# Side-chain requirements for a minibinder against ribosomal protein uL16

A binder to this site on large ribosomal subunit protein uL16 of Bacteroides fragilis had to cover exposed aromatic rings and prolines while accommodating the charged side chains and backbone polar groups among them. Mutations to a 64-residue helical minibinder were examined in sequence, each candidate being compared with its parent, the best design at that point. Every structure and outcome here was computed, and none was measured.

Target sequence: MLQPKKTKFRRQQKGRAKGNAQRGNQLAFGSFGIKALETKWITGRQIEAARIAVTRYMQRQGQIWIRIFPDKPITRKPADVRMGKGKGSPEGFVAPVTPGRIIIEAEGVSYEIAKEALRLAAQKLPITTKFVVRRDYDIQNQNA

Starting binder: GSRRERARRAYRREIRGRTAKVQRYFAAGAISAEMKKVLLRFLIRYAQEEEDRARLRRILAAVQ

Predicted starting complex, target first:
């Protein structure tokens, strides 16, 4: 390598997979969950609304896990003197998601309760989702 | 059970990793102190263990 890769290879890093397949596409903690079906930015407020919706329906029964975290600041502001990470606050935070990403997992309730709780949570999100069940879950063997 | 315990440890690691990311963003100047506080409050809500919440609250209280 004749040159350090400081300037030219930074553009190459921008060409990396844009929200391509992530590790969070399988249930890891619960028997139930919702999975994203499209690519979108989900705001921190939308995630919190979904969390409250599932927790409220489950009435402190069972347990949930939030699998996405809104760690990307939104910095789309008009171009002016405050172009960098300046003093002003961003408009908010988002979690980029891609199809297949697990958003919320649930455990410790029946299939019917989890399905409805997660449906209510999905209503707070700006994307189409799919209710998913762990591969080895037996619907006839519900833990009612 | 060992399955439940492994899952508990794995999620605690995930919360810790996200906390470290927030702190790196702040140290690098990529987020403000106010934004650091917002992200820490999200982590407190997502954490499953009171020990982790207590640690996160101490970090939050030390911001500025």
């Amino acid at each position: 390598m004749l040159q350090p890769k400081k300037t030219k290879f930074r553009r190459q890093q921008k060409g990396r997979a844009k929200g391509n397949a992530q590790r969070g596409n399988q249930l890891a903690f619960g028997s139930f969950g919702i999975k994203a079906l499209e690519t979108k930015w989900i705001t921190g407020r939308q995630i919190e609304a979904a969390r409250i919706a599932v927790t409220r329906y489950m009435q402190r029964q069972g347990q949930i896990w939030i699998r996405i975290f809104p760690d990307k600041p939104i910095t789309r502001k008009p171009a002016d003197v405050r172009m960098g990470k300046g003093k002003g606050s961003p408009e908010g935070f988002v979690a980029p998601v891609t199809p297949g990403r697990i958003i919320i997992e649930a455990e410790g309730v029946s299939y019917e309760i989890a399905k409805e709780a997660l449906r209510l949570a999905a209503q707070k999100l700006p994307i189409t989702t799919k209710f998913v069940v762990r591969r080895d879950y037996d619907i006839q063997n519900q833990n009612a | 059970g060992s399955r439940r315990e492994r899952a508990r440890r794995a999620y605690r690691r995930e919360i810790r990793g996200r906390t470290a990311k927030v702190q790196r963003y702040f140290a690098a100047g990529a987020i403000s102190a106010e934004m650091k506080k917002v992200l820490l409050r999200f982590l407190i809500r997502y954490a499953q263990e009171e020990e982790d919440r207590a640690r996160l609250r101490r970090i939050l209280a030390a911001v500025q």

Initially, binder helix 1 ran past target F29, W65, F69 and D71. Helix 2 covered target F69, P70 and F93 and reached the target helix carrying E48 and R51.

## The connecting loop and helix 2

The first candidate, A30->Q, altered a binder loop residue with no persistent target contact. The calculation was indifferent, and alanine was kept. The glutamine also made no lasting contact, which probably explained the tie.

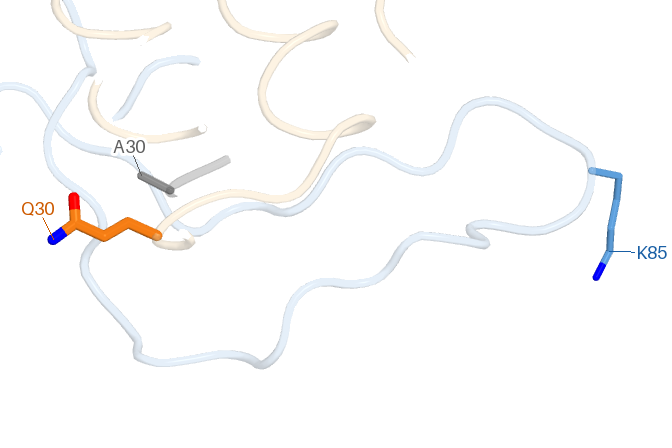
Binder A30->Q near target K85, with the old side chain in gray, the new one in orange and target residues in blue. Here and below, any dashes link polar atoms that lie close in one sampled model; some don't hold up in repeat predictions, and the text doesn't count them.

Binder R45 formed a salt bridge with target E48 while lying near the like charge of target R51. R45->Y was disfavored by the calculation. Tyrosine lay against both residues and hydrogen-bonded to R51, but this apparently did not make up for the lost ion pair.

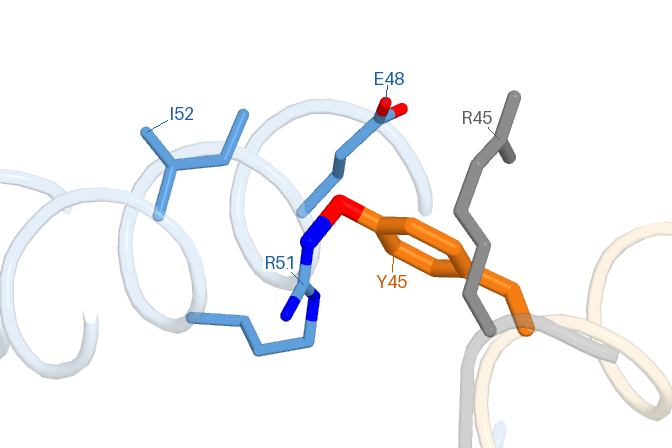
Binder R45->Y with target E48, R51 and I52.

M35->I replaced a methionine that rested against target F93. The calculation favored this candidate, which became the parent. Isoleucine touched the same ring, so the contacts did not explain the gain.

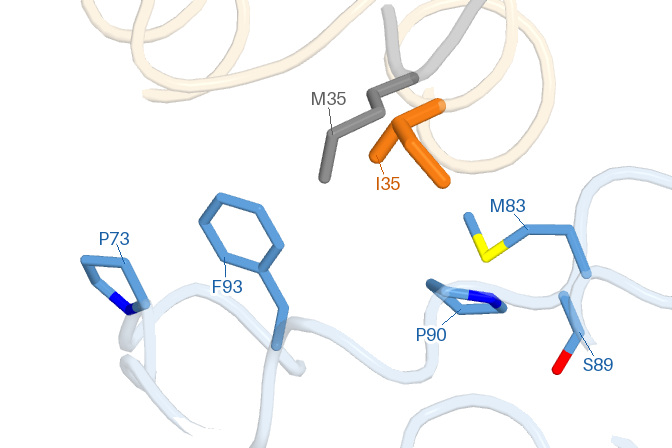
Binder M35->I with target P73, P90 and F93.

Y46->F removed the hydroxyl from a tyrosine that contacted target I66 and F69. It was disfavored. Phenylalanine kept both contacts and added target R51, while the salt bridge between binder E14 and target R67 disappeared. The hydroxyl may have suited this partly polar site, although it had no steady hydrogen bond to the target in the parent.

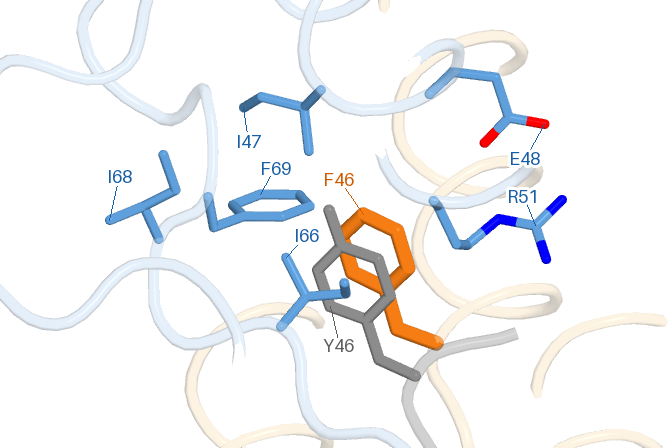
Binder Y46->F with target R51, I66 and F69.

Y46->Q exchanged the same ring, beside target I66 and F69, for a flexible amide. This candidate was probably disfavored, and tyrosine stayed. Glutamine reached I66 but not F69, suggesting that polarity alone could not replace the aromatic surface.

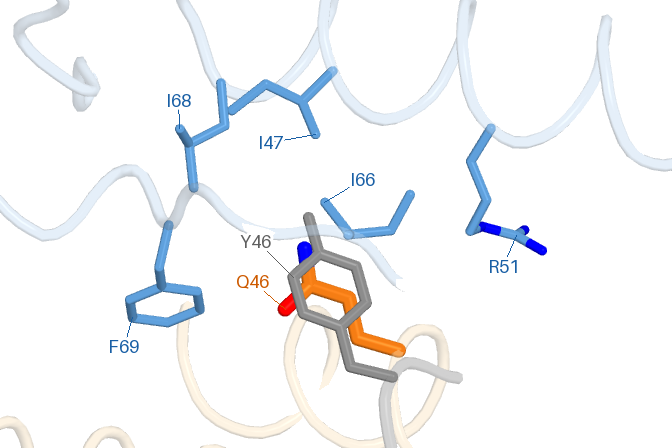
Binder Y46->Q with target I66, I68 and F69.

V38->A shortened a side chain that touched target P90 in this parent. The calculation disfavored it. Alanine still met P90, but binder Y11 lost its hydrogen bond to the target I66 backbone, and binder E14 its salt bridge with target R67. Valine's bulk may have helped to seat the binder as a whole.

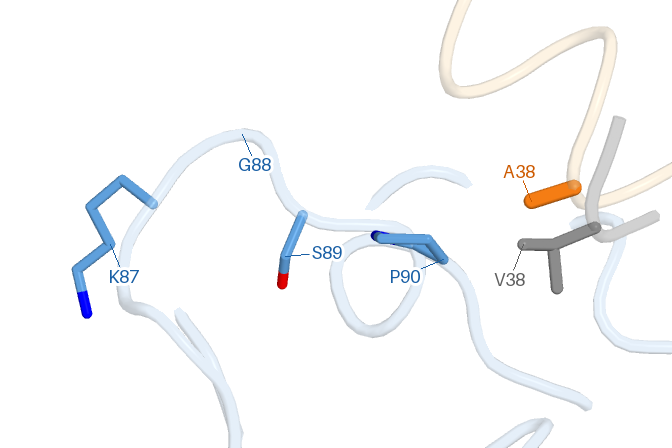
Binder V38->A with target G88, S89 and P90.

## Around target F69, P73 and F93, and the strand edge

R18->N + Y25->M + I35->Q changed binder residues that touched target F69, D71 and F93, respectively. R18 also lay near the positive charge of target R101. The combination was strongly favored by the calculation and became the parent.

Binder N18 kept the F69 contact without the charge clash, M25 met target P73, and Q35 stayed on F93, now joined by binder V38. Relief of repulsion and a better fit against the proline were plausible contributors, but this candidate could not separate the mutations.

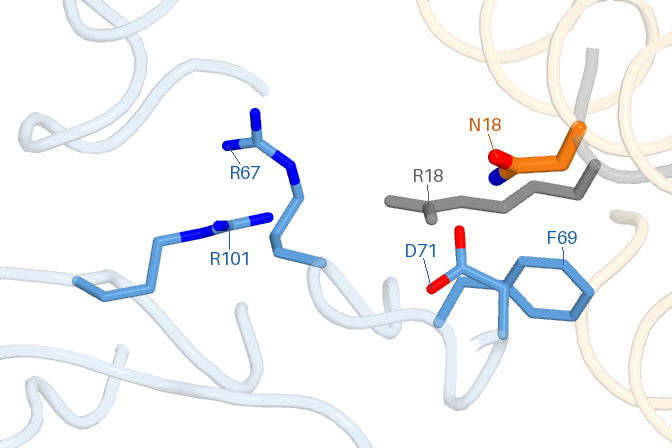
Binder R18->N with target R67, F69, D71 and R101.

In G1->E + K36->A + Q48->N, only Q48 had steadily engaged the target, touching its W65 and hydrogen-bonding to its Q63 and the backbone of I64. The candidate was neither favored nor disfavored, so the parent stood. Binder N48 kept the backbone bond and rested against Q63, while E1 and A36 made no lasting contact. Opposing effects could have been hidden in the tie.

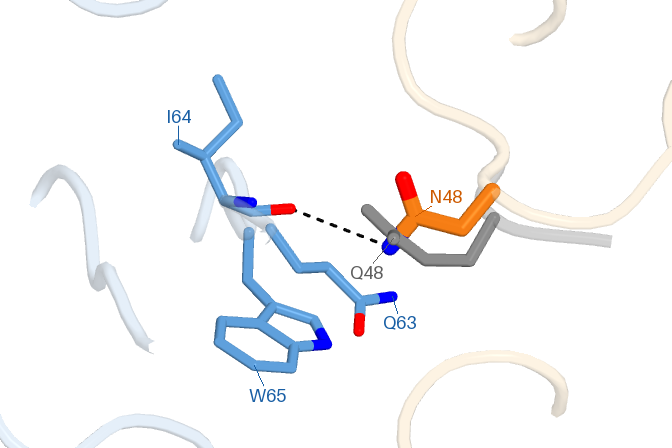
Binder Q48->N with target Q63, I64 and W65.

Q35->M restored the starting residue where glutamine lay against target F93. The calculation strongly disfavored the reversion. Methionine touched target P73 as well as F93, so added nonpolar contact was no guide to the outcome. A polar amide may have better suited this edge of the patch.

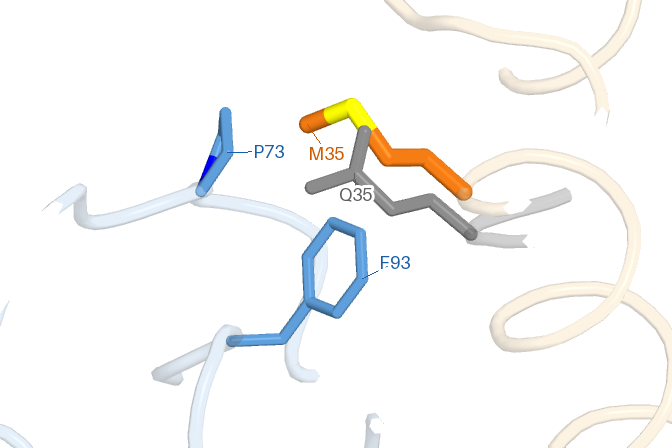
Binder Q35->M with target P73 and F93.

Q48->N was then made alone, at the binder loop position facing target Q63, I64 and W65. It was favored and carried forward. Asparagine retained the I64 backbone bond and touched Q63, giving up the Q63 hydrogen bond and the W65 contact. Binder Y46 gained contacts with target I47, R51 and P70, so the shorter amide may have let helix 2 settle closer. By inference, G1->E, K36->A or both had offset this benefit earlier.

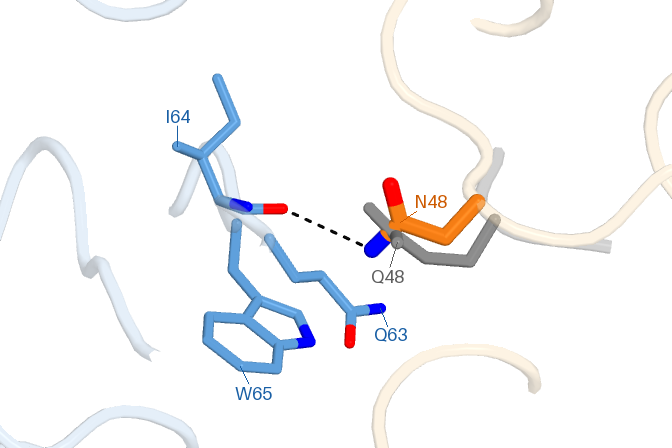
Binder Q48->N beside target Q63, I64 and W65.

Q35->I placed a branched hydrocarbon where the amide met target F93. This mutation was strongly disfavored. Isoleucine contacted target P90 and F93, but binder I31 lost its contact with F93, as it had with Q35->M. Although isoleucine had improved on methionine in the starting design, glutamine surpassed each in the later parents, perhaps partly by leaving I31 in place.

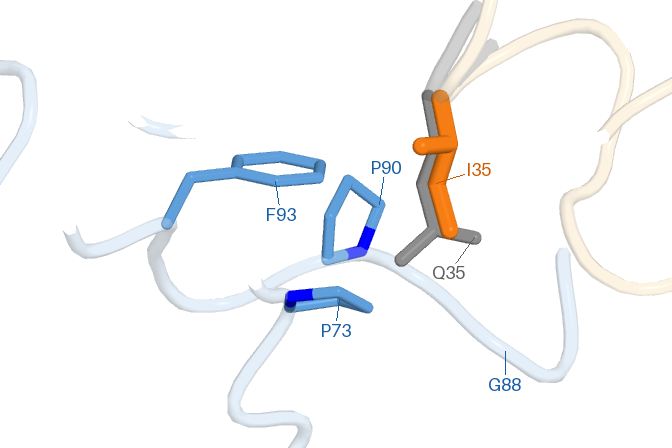
Binder Q35->I with target P73, P90 and F93.

Binder M25 lay against target P73 before M25->H. The calculation disfavored histidine by a wide margin. It hydrogen-bonded to the target D71 backbone instead of covering the proline, and binder V38 lost contact with target F93. A flexible nonpolar side chain on P73 seemed to matter more than the added bond.

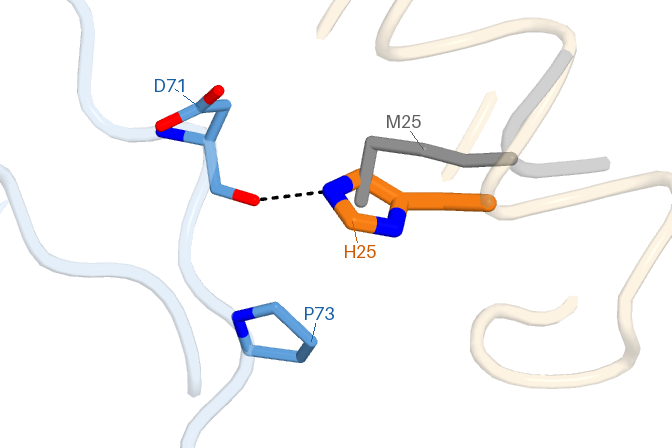
Binder M25->H with target D71 and P73.

## The helix 2 face and its preceding loop

F42->R introduced a charge where the ring had touched target G44 and P70. The calculation showed no clear preference, and phenylalanine was retained. Arginine lay along target F69 and P70 and hydrogen-bonded to the P70 backbone. Its long aliphatic stem and polar tip may together have compensated for the ring.

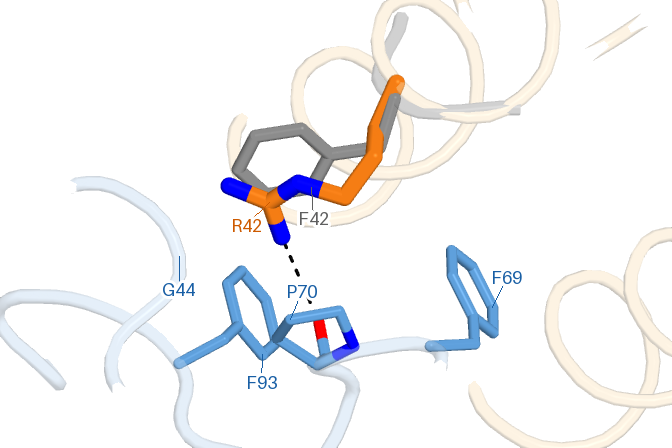
Binder F42->R with target G44, F69 and P70.

I31->L moved the branch point of a binder loop side chain that contacted target F93. The result was strongly disfavored. Leucine still reached F93, but the binder shifted on the target, and its A7 and A10 left target F29. The shape of isoleucine may have helped to set the orientation of both helices.

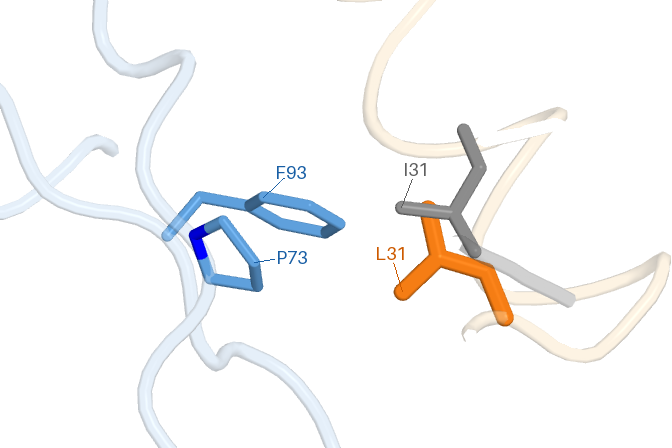
Binder I31->L with target P73 and F93.

Y46->Q was tested again in the current parent, where tyrosine touched target I47, R51, I66, F69 and P70. It was disfavored by the calculation. Glutamine kept only I66 from that set and added a hydrogen bond to the target I68 backbone, apparently a poor exchange for the ring's broad coverage.

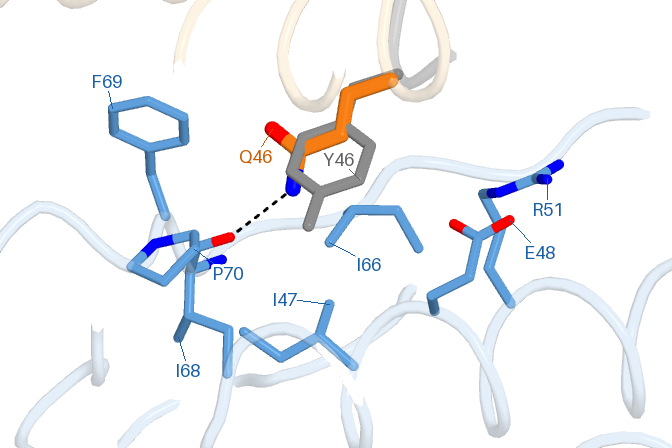
Binder Y46->Q with target I47, R51, I66, I68, F69 and P70.

## The whole interface

The best design carried R18->N + Y25->M + M35->Q + Q48->N. The calculation strongly favored it over the start, and its interface was predicted with confidence.

Final binder: GSRRERARRAYRREIRGNTAKVQRMFAAGAISAEQKKVLLRFLIRYANEEEDRARLRRILAAVQ

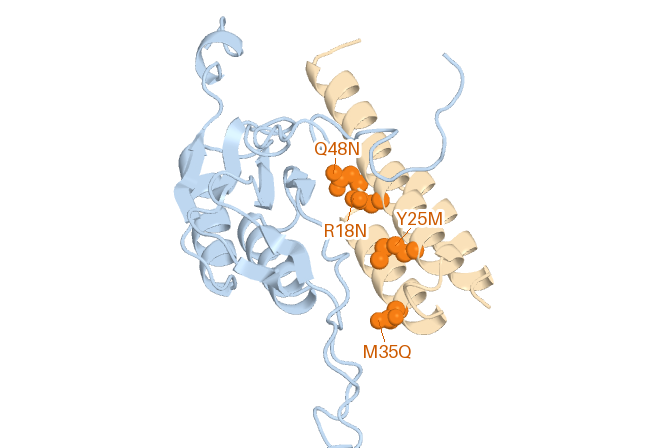
The final complex, with the target in pale blue, the binder in pale orange and side chains that differ from the start as orange spheres.

The predictions favored a binder that surrounded target F69, here with N18, V22, L39, L43 and Y46, and covered target F93, here with I31, Q35, V38 and L39. Binder A7, A10, Y11 and E14 covered target F29, while binder E14 and K21 paired with target R67 and D71, although these positions were never mutated.

The clearest preferences in the binder were for methionine at 25 against target P73, isoleucine at 31, glutamine at 35, valine over alanine at 38, arginine at 45 opposite target E48, and both the ring and hydroxyl of tyrosine at 46. A short amide was preferred at 48, beside the target strand. Neutral N18 avoided repulsion from target R101 but was never tested alone, and positions 30 and 42 tolerated the polar replacements tried.

The predictions argued against returning position 35 to a hydrophobic residue, changing the branching at 31, or trading the nonpolar contacts at 25 and 46 for hydrogen bonds to the target backbone.